The target is a bacterial cupin.

Target sequence: MNNETIIKDPSSSDTGWEFLDGSTRSAVNLRTSFVGIGTYRPGWRWSEHVGKQTGKPSENHIGYILSGSFIVKSANGEESVVGPSEAFELAPGHDAWVNGDQPCVALDFGCNEKHEL

Starting antibody Fv, numbered sequentially along each chain: VH: QVQLVQSGAEVKKPGASVKVSCKASGYTFTESFSHWVRQAPGQGLEWMGYINLLVDSTKYAQNFQDRVTMTRDTSISTAYMELSRLRSDDTAVYYCAREFPFSYTGIMAYWGQGTTVTVSS VL: DIVMSQSPSSLSASVGDRVTITCKSSQSVYNNFARGNFLAWYQQKPGKSPKLLIYWASNRASGVPDRFSGSGSGTDFTLTISSLQPEDFATYYCQQQQRPFTFGQGTKLEIK

Predicted complex (target, then binder):
């Protein structure tokens, strides 16, 4: 059991992604978990900017809004707004897009992929 | 059909600059990233950077950061890579490469024919 | 930067053989946003531009024969040619698909 404190800056990415619209996300891997931070421009949409790349439906997502807001749409079609200082958990099959004409800055979290690394 | 046609071979002296062009056809020019990759004689592939052709943002590999500039001219569907302060070890074939439409994940699906740049005194 | 190490550096094989080439990354290339392994394979014949074979570890690009397959996850990946053909004589590169993008050093496949 490693007890050392791990400190990393998600902005100094172990992994990084620029989307075609100029939105960005970067992430760091900690011991058991990852932390991502993204700046999503107006017009960014998960199904367009991620889903088309993978050809797969979205999976469970956990996050927290730092500024701006998302509209999230569940697989059954229900829409909700997630705004600043709100945590969210999105079920598989969701879509999400930036609400309005201001960027959304959000964290996302999860466990690292199970020992498959 | 997607085609990427690069400018012709260049011979340069150390200290000069070179600007390579890459004209795209059969593809909506701004719907992907344009990458530049070089290959020195007998060596492997080295990623130099990309330009996001839609929003005109760039990202360069660390060892080219101070010498490379990537630009585009959307009116003629052409991307450019300029490498300055050339050295003899910049002798290589320079490729442009494009991702699939809507791809932002580093998948270099389409490649130009390559441009040989020779740097010699 | 993520370092990509290929093995072997070169190999010789006969037409009809099953060939495997491995690629190891210095850290995981699993993209935890898209939930996939961001690893591509390219083929380059002498004097030619590279050609995309595989992306996202196991997706075969259009027009690539089904004897080519990719597998693996995290840091360990394999390109397999199930029945080697004369036209498969080439150098093969892996590439991690996260920025900054990096390539393996290549594996030269020679046909006996």
């Amino acid at each position: 059991m490693n007890n050392e404190t791990i400190i990393k800056d998600p902005s100094s990415s172990d992994t990084g992604w620029e989307f075609l619209d100029g939105s960005t996300r970067s992430a760091v891997n900690l011991r058991t978990s990852f932390v991502g931070i993204g700046t999503y421009r107006p017009g960014w949409r998960w199904s367009e900017h991620v889903g088309k790349q993978t050809g797969k439906p979205s999976e469970n997502h956990i996050g927290y809004i730092l500024s701006g807001s998302f509209i999230v749409k569940s697989a059954n079609g229900e829409e909700s707004v997630v705004g600043p200082s709100e945590a969210f958990e999105l079920a598989p099959g969701h879509d999400a897009w930036v609400n309005g004409d201001q960027p959304c800055v959000a964290l996302d979290f999860g466990c690292n992929e199970k020992h498959e690394l | 059909q997607v085609q990427l046609v690069q400018s012709g071979a260049e011979v340069k002296k150390p200290g000069a600059s070179v600007k390579v062009s890459c004209k795209a056809s059969g593809y909506t020019f701004t719907e992907s990233f344009s990458h530049w990759v070089r290959q020195a004689p007998g060596q492997g592939l080295e990623w130099m950077g990309y330009i996001n052709l839609l929003v005109d943002s760039t990202k360069y590999a660390q060892n080219f950061q101070d010498r490379v500039t990537m630009t585009r001219d959307t009116s003629i569907s052409t991307a450019y890579m300029e490498l300055s302060r050339l050295r003899s070890d910049d002798t290589a074939v320079y490729y442009c490469a494009r991702e699939f439409p809507f791809s932002y994940t580093g998948i270099m699906a389409y490649w130009g024919q390559g441009t040989t740049v020779t740097v010699s005194s | 930067d993520i370092v990509m190490s290929q093995s072997p550096s070169s190999l010789s094989a006969s037409v009809g053989d099953r060939v495997t080439i491995t690629c190891k990354s210095s850290q995981s290339v699993y993209n935890n946003f898209a939930r996939g392994n961001f690893l591509a394979w390219y083929q380059q014949k002498p004097g030619k531009s590279p050609k995309l074979l595989i992306y996202w570890a196991s997706n075969r690009a259009s027009g690539v024969p089904d004897r080519f397959s990719g597998s693996g996850s995290g840091t360990d990946f394999t390109l397999t040619i199930s029945s080697l053909q004369p036209e498969d004589f080439a150098t093969y590169y892996c590439q991690q698909q996260q920025r900054p993008f990096t390539f393996g050093q290549g594996t030269k496949l020679e046909i006996k």

All structures and binding outcomes described here are computed predictions, not measurements.

## Round 1: heavy Y50->A + light Y30->K

In the starting design, the first template, heavy Y50 hydrogen-bonds to and lies against target E18, while light Y30 rests on target E113. With both replaced, predicted affinity is essentially unchanged, and the template stays. Heavy A50 has no stable contact, whereas light K30 still reaches target E113. Heavy N52 and S57 also bond to target E18, which may cushion the loss.

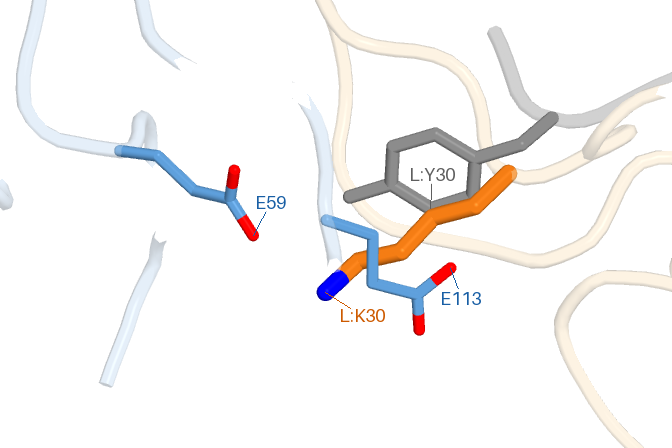
Light Y30->K near target E59 and E113, with the old side chain in gray, the new one in orange and target residues in blue. Here and below, any dashes link polar atoms that lie close in one sampled model; the text goes by what most predictions agree on, which may be fewer bonds.

## Round 2: heavy G106->Q

Heavy G106, in CDR-H3, makes no lasting contact with the target. Glutamine leaves predicted affinity about level and is not kept. It only grazes target G16, W17 and E18, while heavy F102 loses a backbone hydrogen bond to target Q53 and heavy T105 leaves target W17.

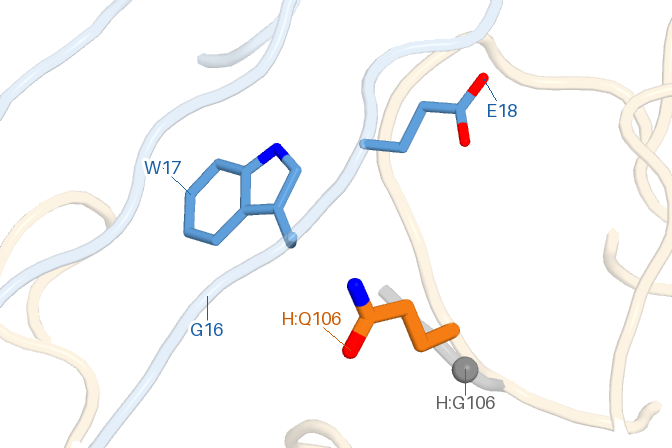
Heavy G106->Q beside target G16, W17 and E18.

## Round 3: heavy T30->W + light Q98->Y

Heavy T30 brushes target L20, and light Q98 skims target T15 and G16. The pair has little effect on predicted affinity and is set aside. Heavy W30 finds no steady partner, but light Y98 settles against target T15, and the light chain's N-terminus reaches target D14. These added loop contacts appear to be worth little.

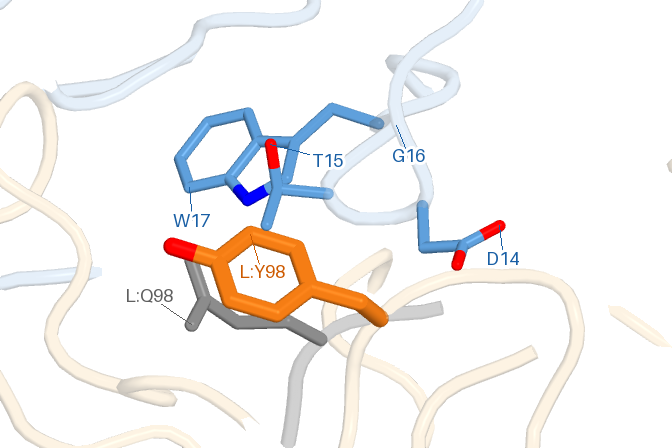
Light Q98->Y with target D14, T15, G16 and W17.

## Round 4: light R35->S

Light R35, in CDR-L1, forms a salt bridge with target E59. Predicted affinity holds steady with serine, so the template is retained. Light S35 hydrogen-bonds to the same glutamate, suggesting that a neutral donor can stand in for the charge.

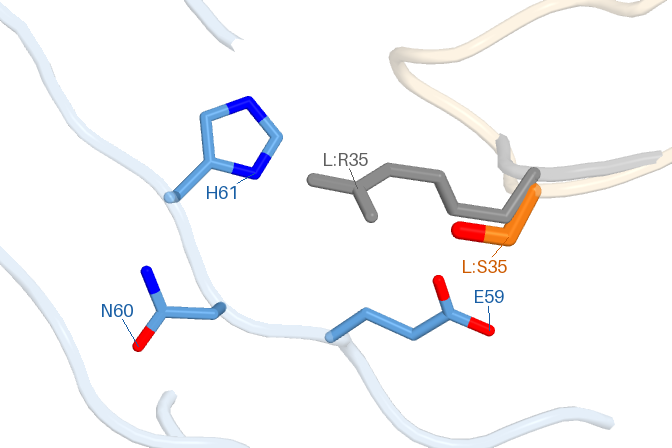
Light R35->S near target E59, N60 and H61.

## Round 5: heavy Y104->L

Heavy Y104, in CDR-H3, contacts target W17, F19, L20, H49 and Q53, and its backbone bonds to W17 and Q53. No appreciable change in predicted affinity follows, and tyrosine stays. The pose shifts, with heavy L104 keeping the bond to target W17 and pairing backbones with target E18. New main-chain bonds may offset the lost ring contacts.

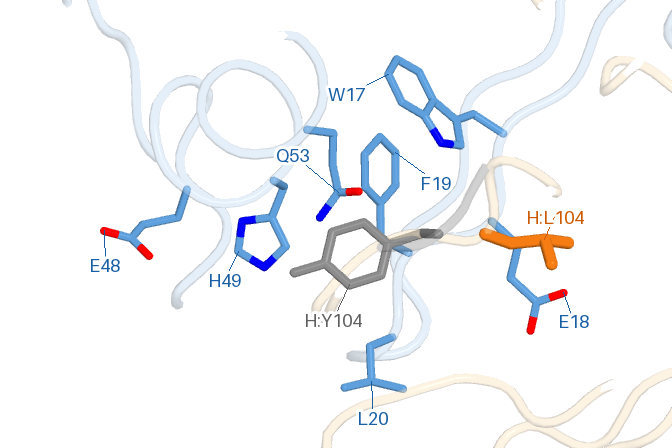
Heavy Y104->L among target W17, E18, F19, L20, H49 and Q53.

## Round 6: heavy E99->T + heavy Y104->D

Heavy E99 has no stable target contact, while heavy Y104 spans the patch around target W17 and Q53. Predicted affinity increases, and this variant becomes the template.

Heavy T99 also makes no steady contact. Heavy D104 hydrogen-bonds to target W17 and lies against W17 and F19, and neighboring heavy T105 now pairs backbones with target E18. Some contacts are lost, including the light R35 salt bridge. A shorter residue at heavy 104 may let the loop settle along the target strand, but neither mutation can be credited alone.

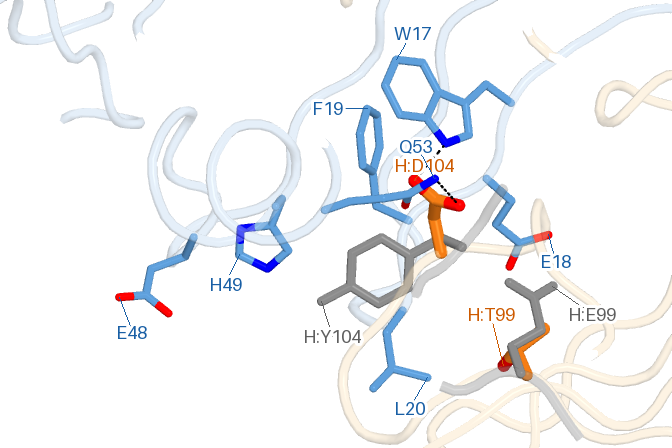
Heavy E99->T + heavy Y104->D with target W17, E18, F19, L20, H49 and Q53.

## Round 7: heavy L54->V

Heavy L54, in CDR-H2, makes a hydrophobic contact with target L20. Valine gives much the same predicted affinity and is not adopted. It preserves that contact, so a smaller aliphatic group seems sufficient. Meanwhile, CDR-H3 trades hydrogen bonds to target W17 and E18 for packing against target W17, K52 and Q53.

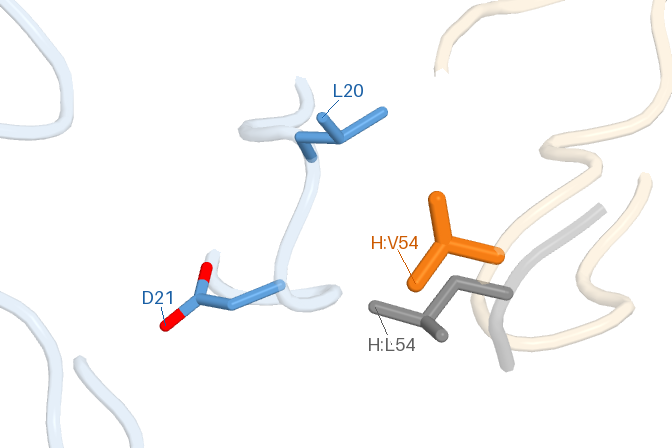
Heavy L54->V beside target L20 and D21.

## Round 8: heavy S32->A

Heavy S32, in CDR-H1, is only just within reach of target L20. Removing its hydroxyl scarcely moves predicted affinity, and the template stands. Alanine makes the same glancing contact, consistent with a peripheral position.

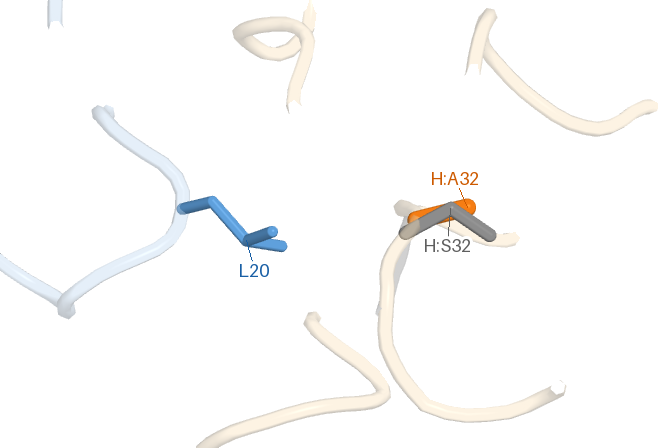
Heavy S32->A near target L20.

## Round 9: heavy N52->W + heavy D104->Y

Heavy N52 hydrogen-bonds to target E18 and the backbone of target L20. Heavy D104 bonds to target W17 and touches target F19. Predicted affinity decreases sharply, and both mutations are discarded.

The complex cannot be modelled reliably, so no new contacts can be assigned. Because the starting design accommodates tyrosine at heavy 104, a bulky tryptophan disrupting the polar site at heavy 52 is a plausible cause, although this round does not isolate it.

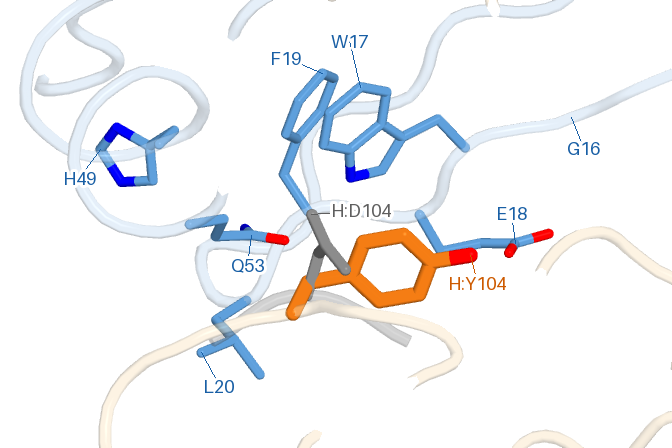
Heavy D104->Y with target W17, E18, F19, L20, H49 and Q53.

## Round 10: heavy F33->R

The ring of heavy F33, in CDR-H1, lies across target E18, F19 and L20. Arginine brings a large decrease in predicted affinity, so phenylalanine remains. Heavy R33 bonds to the backbone of target E18 without forming a salt bridge. The ring's packing is gone, and heavy N52 and S57 lose their hydrogen bonds to that glutamate. The phenylalanine probably both covers nonpolar surface and supports this polar network.

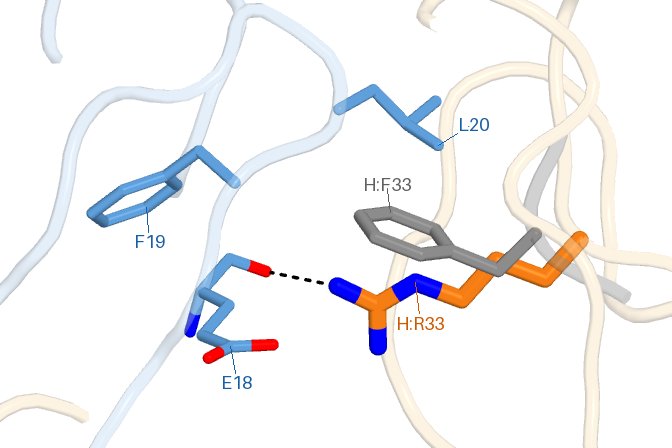
Heavy F33->R against target E18, F19 and L20.

## Round 11: heavy V55->Q

Heavy V55, in CDR-H2, sits against target D21. The variant roughly matches the template in predicted affinity and is not carried forward. Glutamine hydrogen-bonds to target R41 and the backbone of target L20 and D21, but heavy S57 releases target E18. That loss, with the cost of desolvating an amide, may cancel the gain.

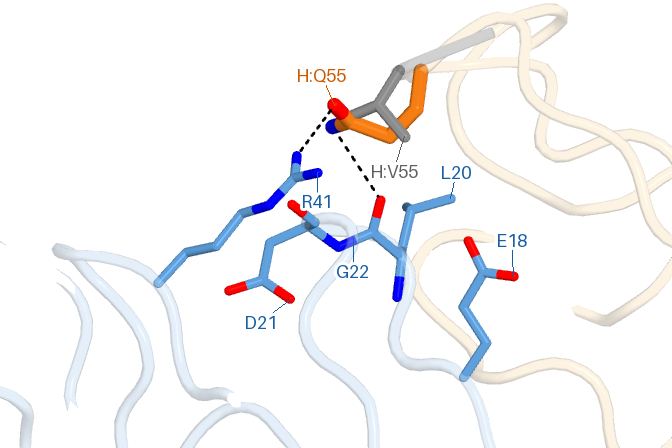
Heavy V55->Q with target E18, L20, D21, G22 and R41.

## Round 12: heavy L54->I

Heavy L54, which leans on target L20, is exchanged for its isomer. Predicted affinity is about the same, and leucine is kept. Isoleucine maintains the contact, though heavy T105 loses its hold on target E18. As with valine, nonpolar character seems to matter more here than exact shape.

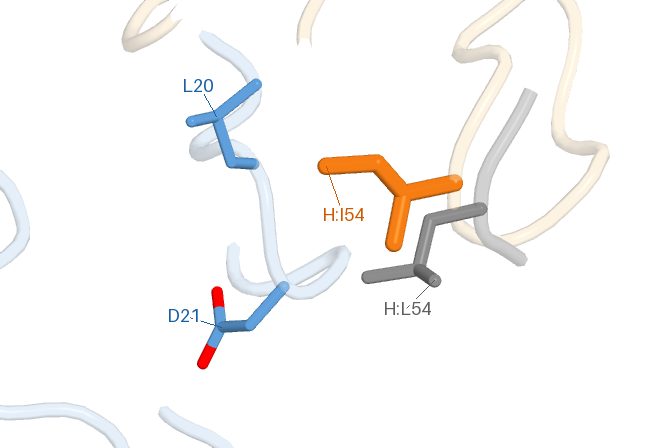
Heavy L54->I beside target L20 and D21.

## Round 13: heavy G106->Q

Heavy G106 still lacks a stable contact in a template that now carries heavy T99 and D104. This time glutamine increases predicted affinity, and it joins the template.

Heavy Q106 rests against target W17, heavy T105 adds a hydrogen bond to the backbone of target E18, and heavy K59 bonds to the backbone of target S13. Heavy D104 gives up its hydrogen bond to target W17. The contrast with round 2 suggests that the round 6 mutations position the loop so that glutamine can lie against the indole ring.

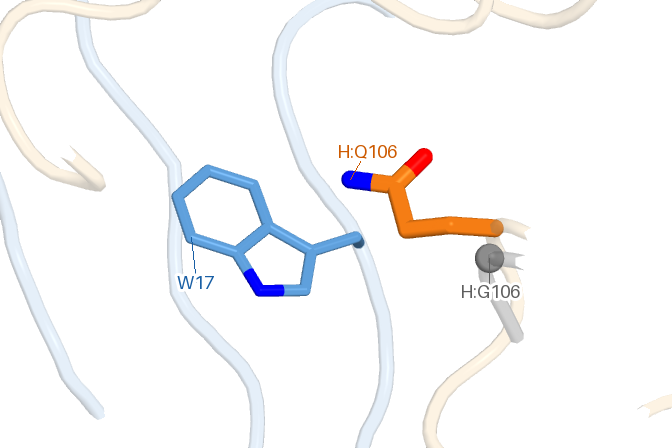
Heavy G106->Q next to target W17.

## Round 14: heavy T105->S

Heavy T105 touches target E18 and bonds to its backbone through both main chain and hydroxyl. With serine, predicted affinity increases, making this variant the template. Heavy S105 keeps all of these interactions, and heavy Y50 regains its packing against target E18. Losing the methyl group may ease crowding, but the contacts do not clearly explain the gain.

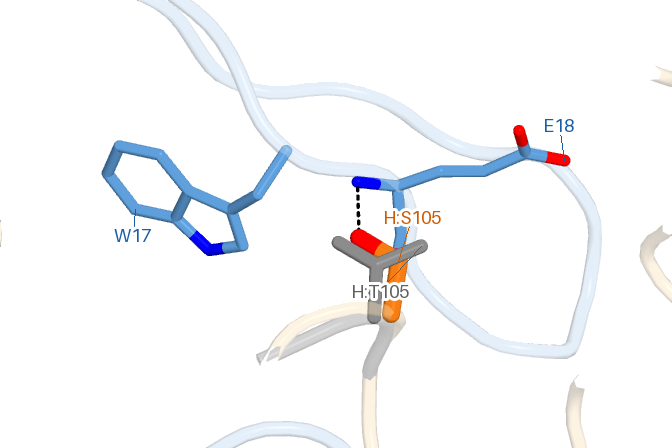
Heavy T105->S beside target W17 and E18.

## Final design and target preferences

The best design carries heavy E99->T + Y104->D + T105->S + G106->Q, and its predicted affinity is far above that of the start.

Final sequence: VH: QVQLVQSGAEVKKPGASVKVSCKASGYTFTESFSHWVRQAPGQGLEWMGYINLLVDSTKYAQNFQDRVTMTRDTSISTAYMELSRLRSDDTAVYYCARTFPFSDSQIMAYWGQGTTVTVSS VL: DIVMSQSPSSLSASVGDRVTITCKSSQSVYNNFARGNFLAWYQQKPGKSPKLLIYWASNRASGVPDRFSGSGSGTDFTLTISSLQPEDFATYYCQQQQRPFTFGQGTKLEIK

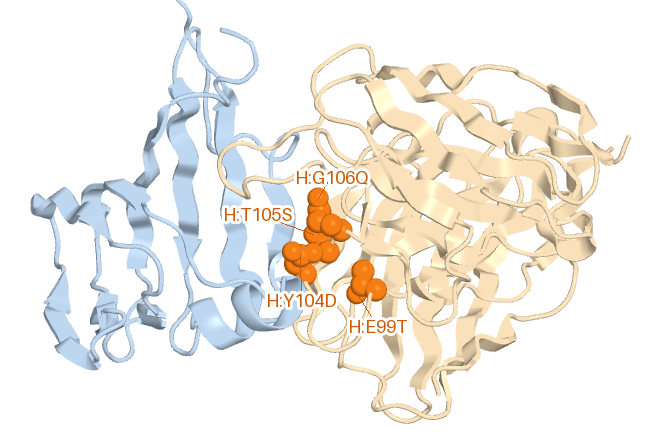
The final complex, with the target in pale blue, the binder in pale orange and side chains that differ from the start as orange spheres.

The predictions favor a binder built around the target stretch from W17 to L20. In the confidently modelled final interface, aromatic heavy F33 covers target E18 to L20, while heavy Y50, N52 and S57 hydrogen-bond to target E18. Heavy 54 meets target L20 about equally well as leucine, valine or isoleucine. Light N31, F33, A34 and F38 surround target W17, and light W56 rests on target Q53 and T54, although these positions are not varied.

In CDR-H3, the favored combination is threonine at heavy 99 with aspartate at 104, a small hydroxyl residue at 105 to bond with the target backbone, and glutamine at 106 against target W17. The glutamine helps only once the first pair is present.

Extra contacts from heavy 55 or light 98 bring no evident predicted benefit, and the charge at light 35 appears dispensable. The predictions argue against replacing the heavy F33 ring with arginine, despite the nearby acid, and against combining tryptophan at heavy 52 with tyrosine at heavy 104.